# Designing a minibinder against a SagB/ThcOx family dehydrogenase

Target, a SagB/ThcOx family dehydrogenase: MNKKYTNLPSPETSGDKSVEETIKRRRSERTFISRPLSSKQLSQILWAAQGITYRDKRAAPSAGATYPIDLYVVIGSSSVTEIDTGLYHYIPEGHRIEFLKDLEEDLIYQLVEASLFQMFIADAPISIVITGEYERMTIVYGRRGIRYVLLEAGHVSQNIYLQVTSLGLGTVAIGAFHDHEVSNLFGLPQNQRPLYLMPIGYVR

Starting minibinder, 71 residues: SELSRVEGDVDIVVNLFKTGAVEVDDIMRMITKLLRQLLKLLPETKSERDAKRIEKSIAKLNGVIQDFNGQ

Folding the sequences together gives this model.
Amino acid sequence: MNKKYTNLPSPETSGDKSVEETIKRRRSERTFISRPLSSKQLSQILWAAQGITYRDKRAAPSAGATYPIDLYVVIGSSSVTEIDTGLYHYIPEGHRIEFLKDLEEDLIYQLVEASLFQMFIADAPISIVITGEYERMTIVYGRRGIRYVLLEAGHVSQNIYLQVTSLGLGTVAIGAFHDHEVSNLFGLPQNQRPLYLMPIGYVR
Amino acid sequence: SELSRVEGDVDIVVNLFKTGAVEVDDIMRMITKLLRQLLKLLPETKSERDAKRIEKSIAKLNGVIQDFNGQ
């Protein structure tokens, strides 16, 4: 099967919101409204999380430049302008997303159920799942590599929080979900573990 | 009644969480089971009083879940 890629709009690297203002305003938000995101907003968020910023270095620091974090994006129906509904994998090289599969109607509700019935997840136009591949890091750093994966997931998640806030959007980092159910739902490789689920959208 | 039993189970799970007596993954499984029961009961109830009881139990479990997430 041929892989299907969508190139994302180039990210802005100069904005009109200060880091201090963004840090001050950041909070966990759970009250999403039905309003689609633009492909530019999606692009900006993914860039902040894992985008290439200097040569082959990414926005979030990674021990040994190993980059064990992967990002998956659930895009709901009519949720991002110019981008079809589906499950996508972010590809930092080329700043693009790879289509993995269509969203069947119940996939979002299965994600809610796997996340302890946190219903607000279904209200968000997109959700980002942050995964970690421990072996990519532990082959370099041994058992300490587990710690490094978790630290990097935190860096990525906080970058998402700040970028989302600067865009006038809201999010929350969800750690309360059944790992195996999320892995099965997304068809994650056996060597990847879901670490965070972050629904994103306009908030009330 | 079934609702009274589920309400009692909700209070037990909340207490188990607060005291740290049970592993978090087990608490999460207990919460999922209780929420499934409550969400099944809510559309089937014909009593506004019982609907409010169900919603109160859901709110208690949601309070625990918020402690698991980022703030």
């Amino acid at each position: 099967m041929n892989k299907k890629y969508t190139n994302l709009p180039s990210p802005e690297t100069s904005g009109d919101k200060s880091v201090e203002e963004t840090i001050k305003r950041r909070r966990s938000e759970r009250t999403f409204i039905s309003r689609p995101l633009s492909s530019k907003q999606l692009s900006q968020i993914l860039w902040a999380a894992q985008g290439i910023t200097y040569r082959d270095k990414r926005a979030a620091p990674s021990a040994g430049a190993t980059y064990p974090i992967d990002l998956y994006v659930v895009i709901g129906s009519s949720s991002v302008t110019e981008i079809d509904t589906g499950l996508y994998h972010y590809i930092p090289e080329g700043h693009r997303i790879e289509f993995l599969k269509d969203l069947e109607e119940d996939l979002i509700y299965q994600l809610v159920e796997a996340s302890l019935f946190q219903m607000f997840i279904a209200d968000a136009p997109i959700s980002i799942v942050i995964t970690g591949e421990y072996e990519r890091m532990t082959i370099v750093y041994g058992r300490r590599g587990i710690r490094y994966v978790l630290l990097e997931a935190g860096h990525v998640s906080q970058n998402i929080y700040l970028q989302v806030t600067s865009l006038g959007l809201g999010t929350v980092a969800i750690g309360a979900f059944h790992d195996h159910e999320v892995s099965n739902l997304f068809g994650l490789p056996q060597n990847q573990r879901p670490l965070y689920l972050m629904p994103i959208g306009y908030v009330r | 009644s079934e609702l009274s039993r589920v309400e009692g189970d909700v209070d037990i799970v909340v207490n188990l969480f607060k005291t740290g007596a049970v592993e978090v993954d087990d608490i999460m499984r207990m919460i999922t089971k209780l929420l499934r029961q409550l969400l099944k009961l809510l559309p089937e109830t014909k009593s506004e009083r019982d609907a409010k009881r169900i919603e109160k139990s859901i709110a208690k479990l949601n309070g625990v879940i918020q402690d698991f997430n980022g703030q």

The site is made mostly of target loops. One stretch presents hydrophobic Leu116, Phe117 and Met119 alongside polar Gln118. Another, from Ala173 to His178, offers backbone groups and a histidine for hydrogen bonding. Target Arg26, Ser28 and Arg30 form a polar edge. Those three and all residues numbered above 100 belong to the target, and every other residue named here is the binder's.

At the start, the binder's second helix lays Met28, Ile31, Thr32, Leu35, Arg36 and Leu39 across the site. Its third helix adds Ile65, Phe68 and Asn69, and its tail reaches the polar edge. Each design mutates the current lead, the best sequence so far, and is compared with it. All structures and effects on binding are computed rather than measured, so they may be mistaken.

## Binder positions 32 and 69 along the target's Gly175 loop

Problem: What does Thr32Arg/Asn69Phe do to the starting design?

Solution: Predicted affinity decreases sharply, and the start remains the current lead. Binder Thr32 originally hydrogen-bonds to target His178, while Asn69 bonds to Gln118 and the backbone of Gly175 and Ala176. With both replaced by bulkier residues, the model cannot place the binder reliably. Either mutation could be responsible.

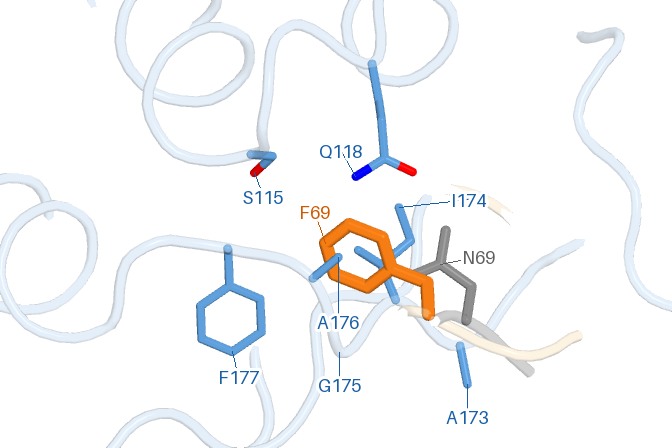
Asn69Phe is laid onto the earlier design's pose near target Gln118, Gly175 and Ala176, with the old side chain gray, the new one orange and target residues blue. The close-ups each come from a single predicted structure, whose polar contacts are dashed; the description keeps to bonds found in a majority of the models.

Problem: How does Asn69Asp fare?

Solution: It comes out ahead in the prediction and becomes the current lead. Asp69 gives up the hydrogen bond to target Gln118, keeps those to the Gly175 and Ala176 backbone, and rests against Gly175 as well as Ile174. A carboxylate is a good acceptor for backbone NH groups, which may explain the gain. Elsewhere, binder Phe68 picks up Leu116, while the tail loses bonds to Ala173 and Arg26.

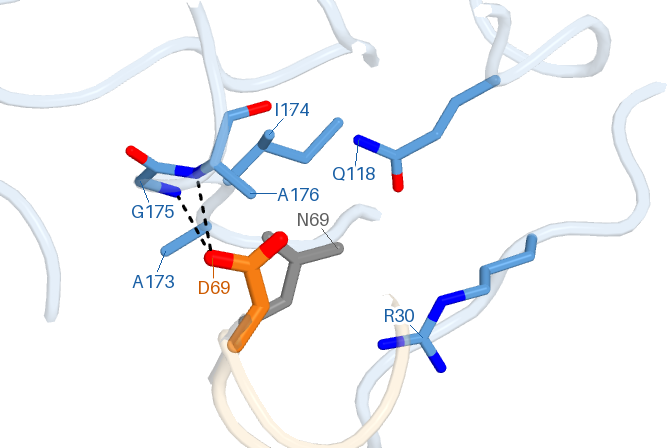
Asn69Asp is shown with target Gln118, Ile174, Gly175 and Ala176.

Problem: With Asp69 in place, what follows from Thr32Arg alone?

Solution: The design is far less likely to bind, by the model, and is set aside. No dependable pose emerges, so the arginine's contacts are unknown. A long, charged side chain probably fits poorly where a compact threonine bonds to target His178.

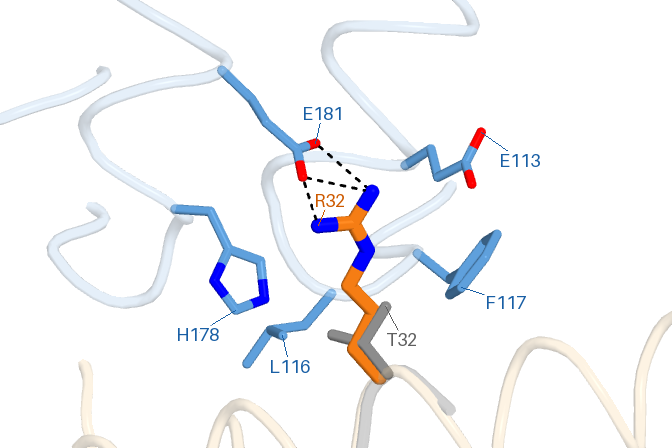
Thr32Arg is shown near target Leu116, Phe117 and His178.

## The Phe117 patch and the binder's third helix

Problem: What is the effect of Leu35Glu in the second helix?

Solution: It is computed to be strongly unfavorable, so Leu35 stays. Glutamate still touches target Phe117, but it brings a charge to a hydrophobic contact, where shedding water is likely to be costly. Binder Gln66 also gains contact with Arg30, and Asp69 loses its packing against Gly175.

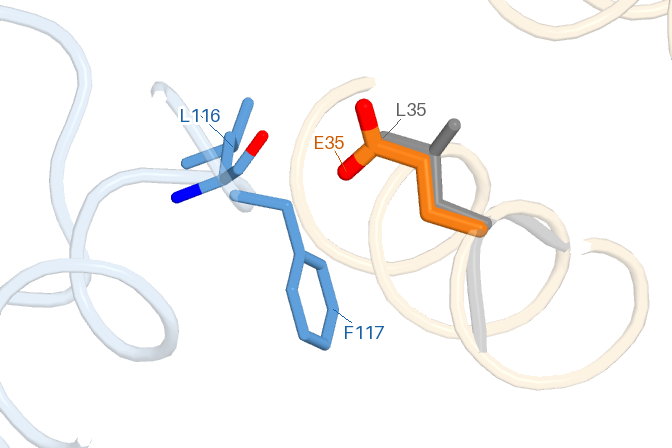
Leu35Glu appears beside target Leu116 and Phe117.

Problem: How does Arg53Ile/Asp69Asn, both in the third helix, compare?

Solution: It comes out behind in the prediction and is dropped. Position 53 has no consistent target contact with either side chain. Asn69 recovers the bond to target Gln118 but no longer nestles against Gly175. The result agrees with the earlier preference for aspartate, though Arg53Ile may contribute.

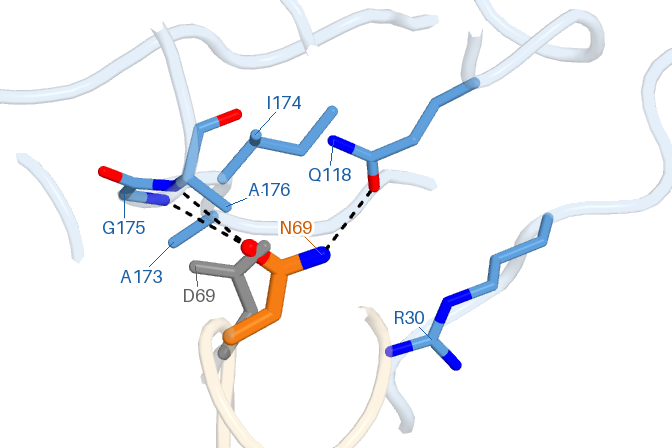
Asp69Asn is drawn with target Gln118, Ile174, Gly175 and Ala176.

Problem: What happens with Asp25Glu/Leu35Met?

Solution: Predicted affinity is essentially unchanged, and the current lead stands. In the second helix, Glu25 grazes target His178, where Asp25 has no lasting contact. Met35 lies against Phe117 as leucine does, and binder Thr32 now meets that ring too. Methionine seems an acceptable hydrophobic substitute.

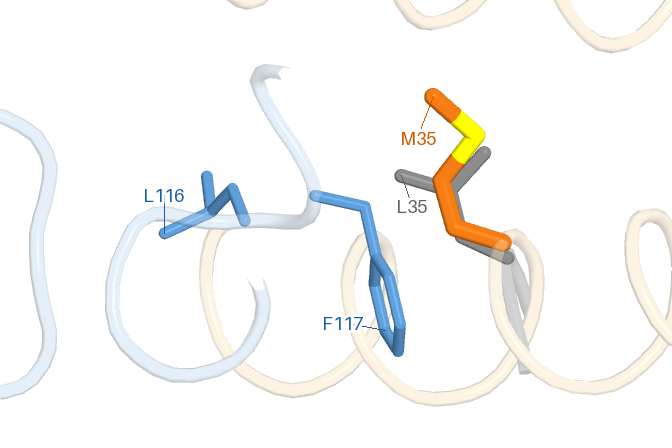
Leu35Met is shown next to target Leu116 and Phe117.

Problem: What does Leu35Met/Leu39Tyr do?

Solution: Predicted affinity increases, and both mutations enter the current lead. Met35 keeps the contact with target Phe117. Leu39 touches only Phe117 in the preceding lead, whereas Tyr39 spans Phe117 and Met119, so its broad ring may cover the patch better. Binder Thr32 gains Phe117, Gln66 gains Arg30, and Phe68 loses Leu116. Tyrosine is not tested alone, so the gain belongs to the pair.

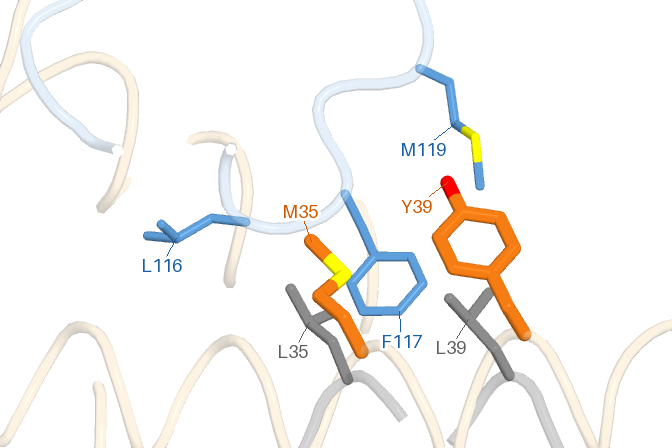
Leu35Met/Leu39Tyr is shown with target Leu116, Phe117 and Met119.

## Around target Ala176 and His178

Problem: How does Asp69Asn fare by itself in this background?

Solution: The mutation is computed to be unfavorable, and Asp69 is retained. Asparagine keeps the backbone hydrogen bonds and adds one to target Gln118, but loses close packing with Gly175 and Ala176. The extra bond apparently does not make up for aspartate's fit or charge.

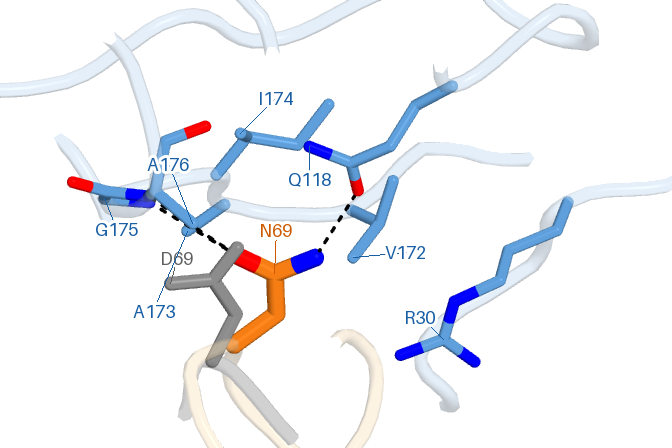
Asp69Asn appears among target Arg30, Gln118, Gly175 and Ala176.

Problem: What comes of Met28Trp in the binder's second helix?

Solution: By the model, this design is less likely to bind, so Met28 stays. Methionine touches target Leu116, Ala176 and Phe177. Tryptophan keeps the first two but misses Phe177, and binder Phe68 loses Ala176. The rigid ring may be unable to follow a surface that a flexible chain can.

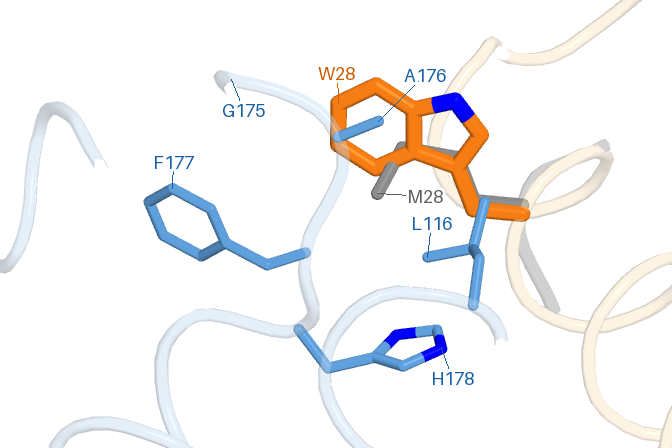
Met28Trp is drawn near target Leu116, Ala176 and Phe177.

Problem: How does Met28Ile/Gln66Arg compare?

Solution: Predicted affinity decreases, and neither mutation is kept. The shorter, branched Ile28 reaches only target Leu116, and binder Thr32 loses Phe117. In the third helix, Arg66 touches target Arg30 as glutamine does, but brings two positive charges together. Lost packing and repulsion are both plausible causes, and this design cannot separate them.

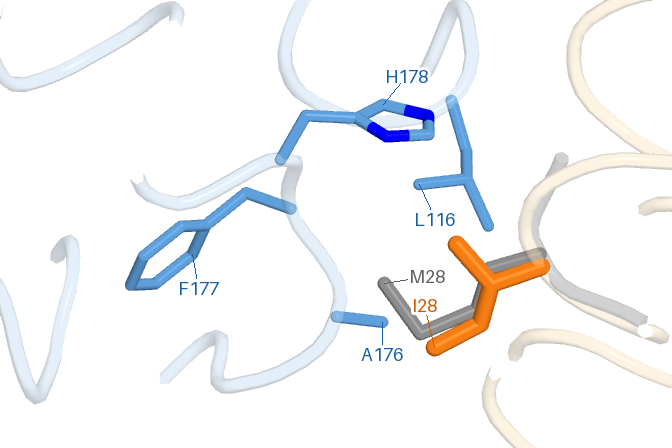
Met28Ile is shown with target Leu116, Ala176, Phe177 and His178.

Problem: What is the effect of Thr32Ser?

Solution: The prediction is about level, and the current lead keeps Thr32. Serine preserves the hydrogen bond to target His178 but, lacking threonine's methyl group, no longer touches Phe117. This suggests that a small side chain with a hydroxyl matters more here than the extra packing.

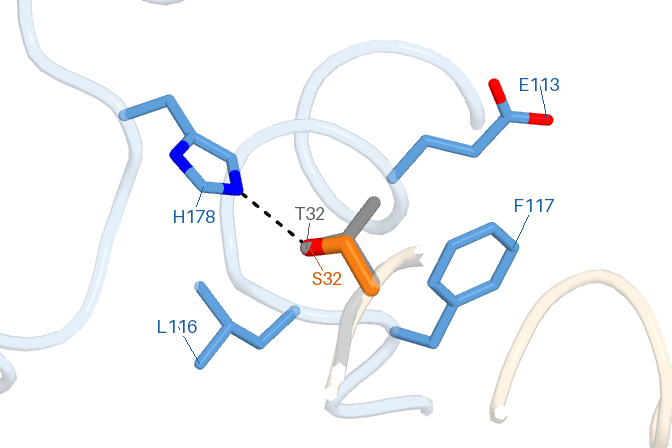
Thr32Ser appears beside target Phe117 and His178.

Problem: What happens with Arg36Thr/Asp69Glu?

Solution: The pair comes out behind in the prediction and is not carried forward. Binder Arg36 lies against target Phe117, which the shorter threonine only brushes, and Thr32 loses that ring as well. Glu69 makes the same contacts as aspartate. Reduced cover of Phe117 or strain from the longer acid could account for the decline.

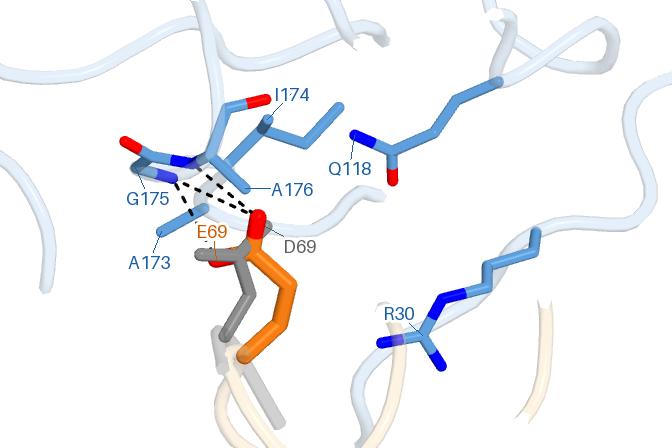
Asp69Glu is shown with target Ile174, Gly175 and Ala176.

Problem: What does Asp69Tyr do?

Solution: Predicted affinity decreases, leaving the current lead as it is. Tyrosine touches only target Gly175, giving up the backbone hydrogen bonds and the packing with Ile174 and Ala176. This loop seems to suit a compact acceptor better than a large ring.

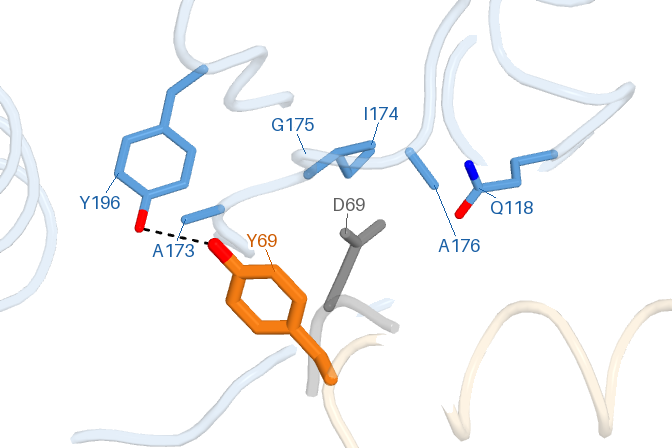
Asp69Tyr is drawn near target Ile174, Gly175, Ala176 and Tyr196.

Problem: How does Phe68Ile, next door in the third helix, fare?

Solution: It is computed to be favorable and joins the current lead. Phe68 rests on target Ala176, whereas isoleucine hardly reaches it, and binder Gln71 gains a hydrogen bond to target Ser28. A smaller side chain may let the tail settle differently, but the contacts at position 68 do not explain the gain.

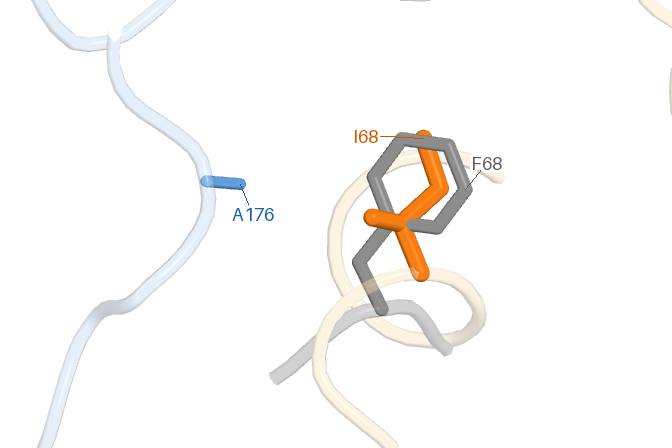
Phe68Ile is shown beside target Ala176.

Problem: What follows from Met28Glu/Thr32His?

Solution: The design falls far behind in the prediction and is set aside. In the current lead, Met28 touches target Leu116, Ala176 and Phe177, while Thr32 meets Phe117 and bonds to His178. The mutant has no reliable pose for comparison. A charge in a hydrophobic spot, a ring replacing a small hydroxyl side chain, or both may be the cause.

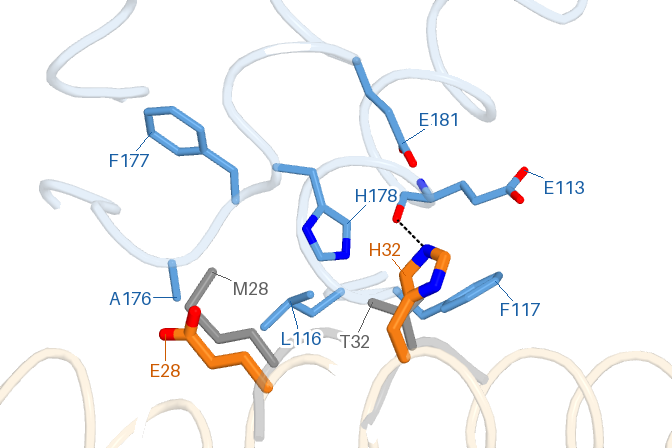
Met28Glu/Thr32His is shown near target Leu116, Phe117, Phe177 and His178.

## The interface as a whole

The best design overall carries Leu35Met/Leu39Tyr/Phe68Ile/Asp69 in place of Asn69. It comes out far ahead of the start in the prediction, with a confidently modelled interface.

Final sequence: SELSRVEGDVDIVVNLFKTGAVEVDDIMRMITKLMRQLYKLLPETKSERDAKRIEKSIAKLNGVIQDIDGQ

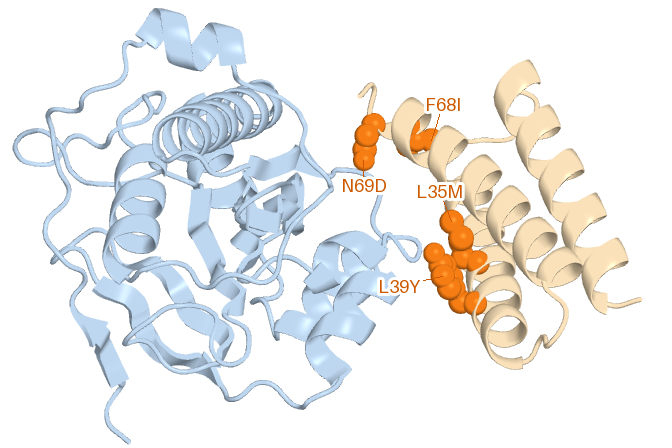
The final complex shows the target in pale blue and the binder in pale orange, with side chains that differ from the start as orange spheres.

The predictions favor hydrophobic cover for target Leu116, Phe117 and Met119. Binder Ile31 and Ile65 meet Leu116, and flexible Met28 bridges to Ala176 and Phe177. Around Phe117, position 35 accepts leucine or methionine, with Met35 and Tyr39 the preferred pairing and Arg36 adding contact.

They also favor compact hydrogen-bonding side chains: threonine or serine at 32 for target His178, and aspartate at 69 for the Gly175 and Ala176 backbone. Isoleucine is preferred to phenylalanine at 68, and the final tail bonds through Gln71 to target Ser28, Tyr161 and the Ala173 backbone.

The model disfavors glutamate at 35, arginine at 32, tryptophan at 28, and asparagine or tyrosine at 69. An acid or isoleucine at 28, a shortened residue 36 and a positive charge facing target Arg30 also look risky, though each is seen only alongside another mutation.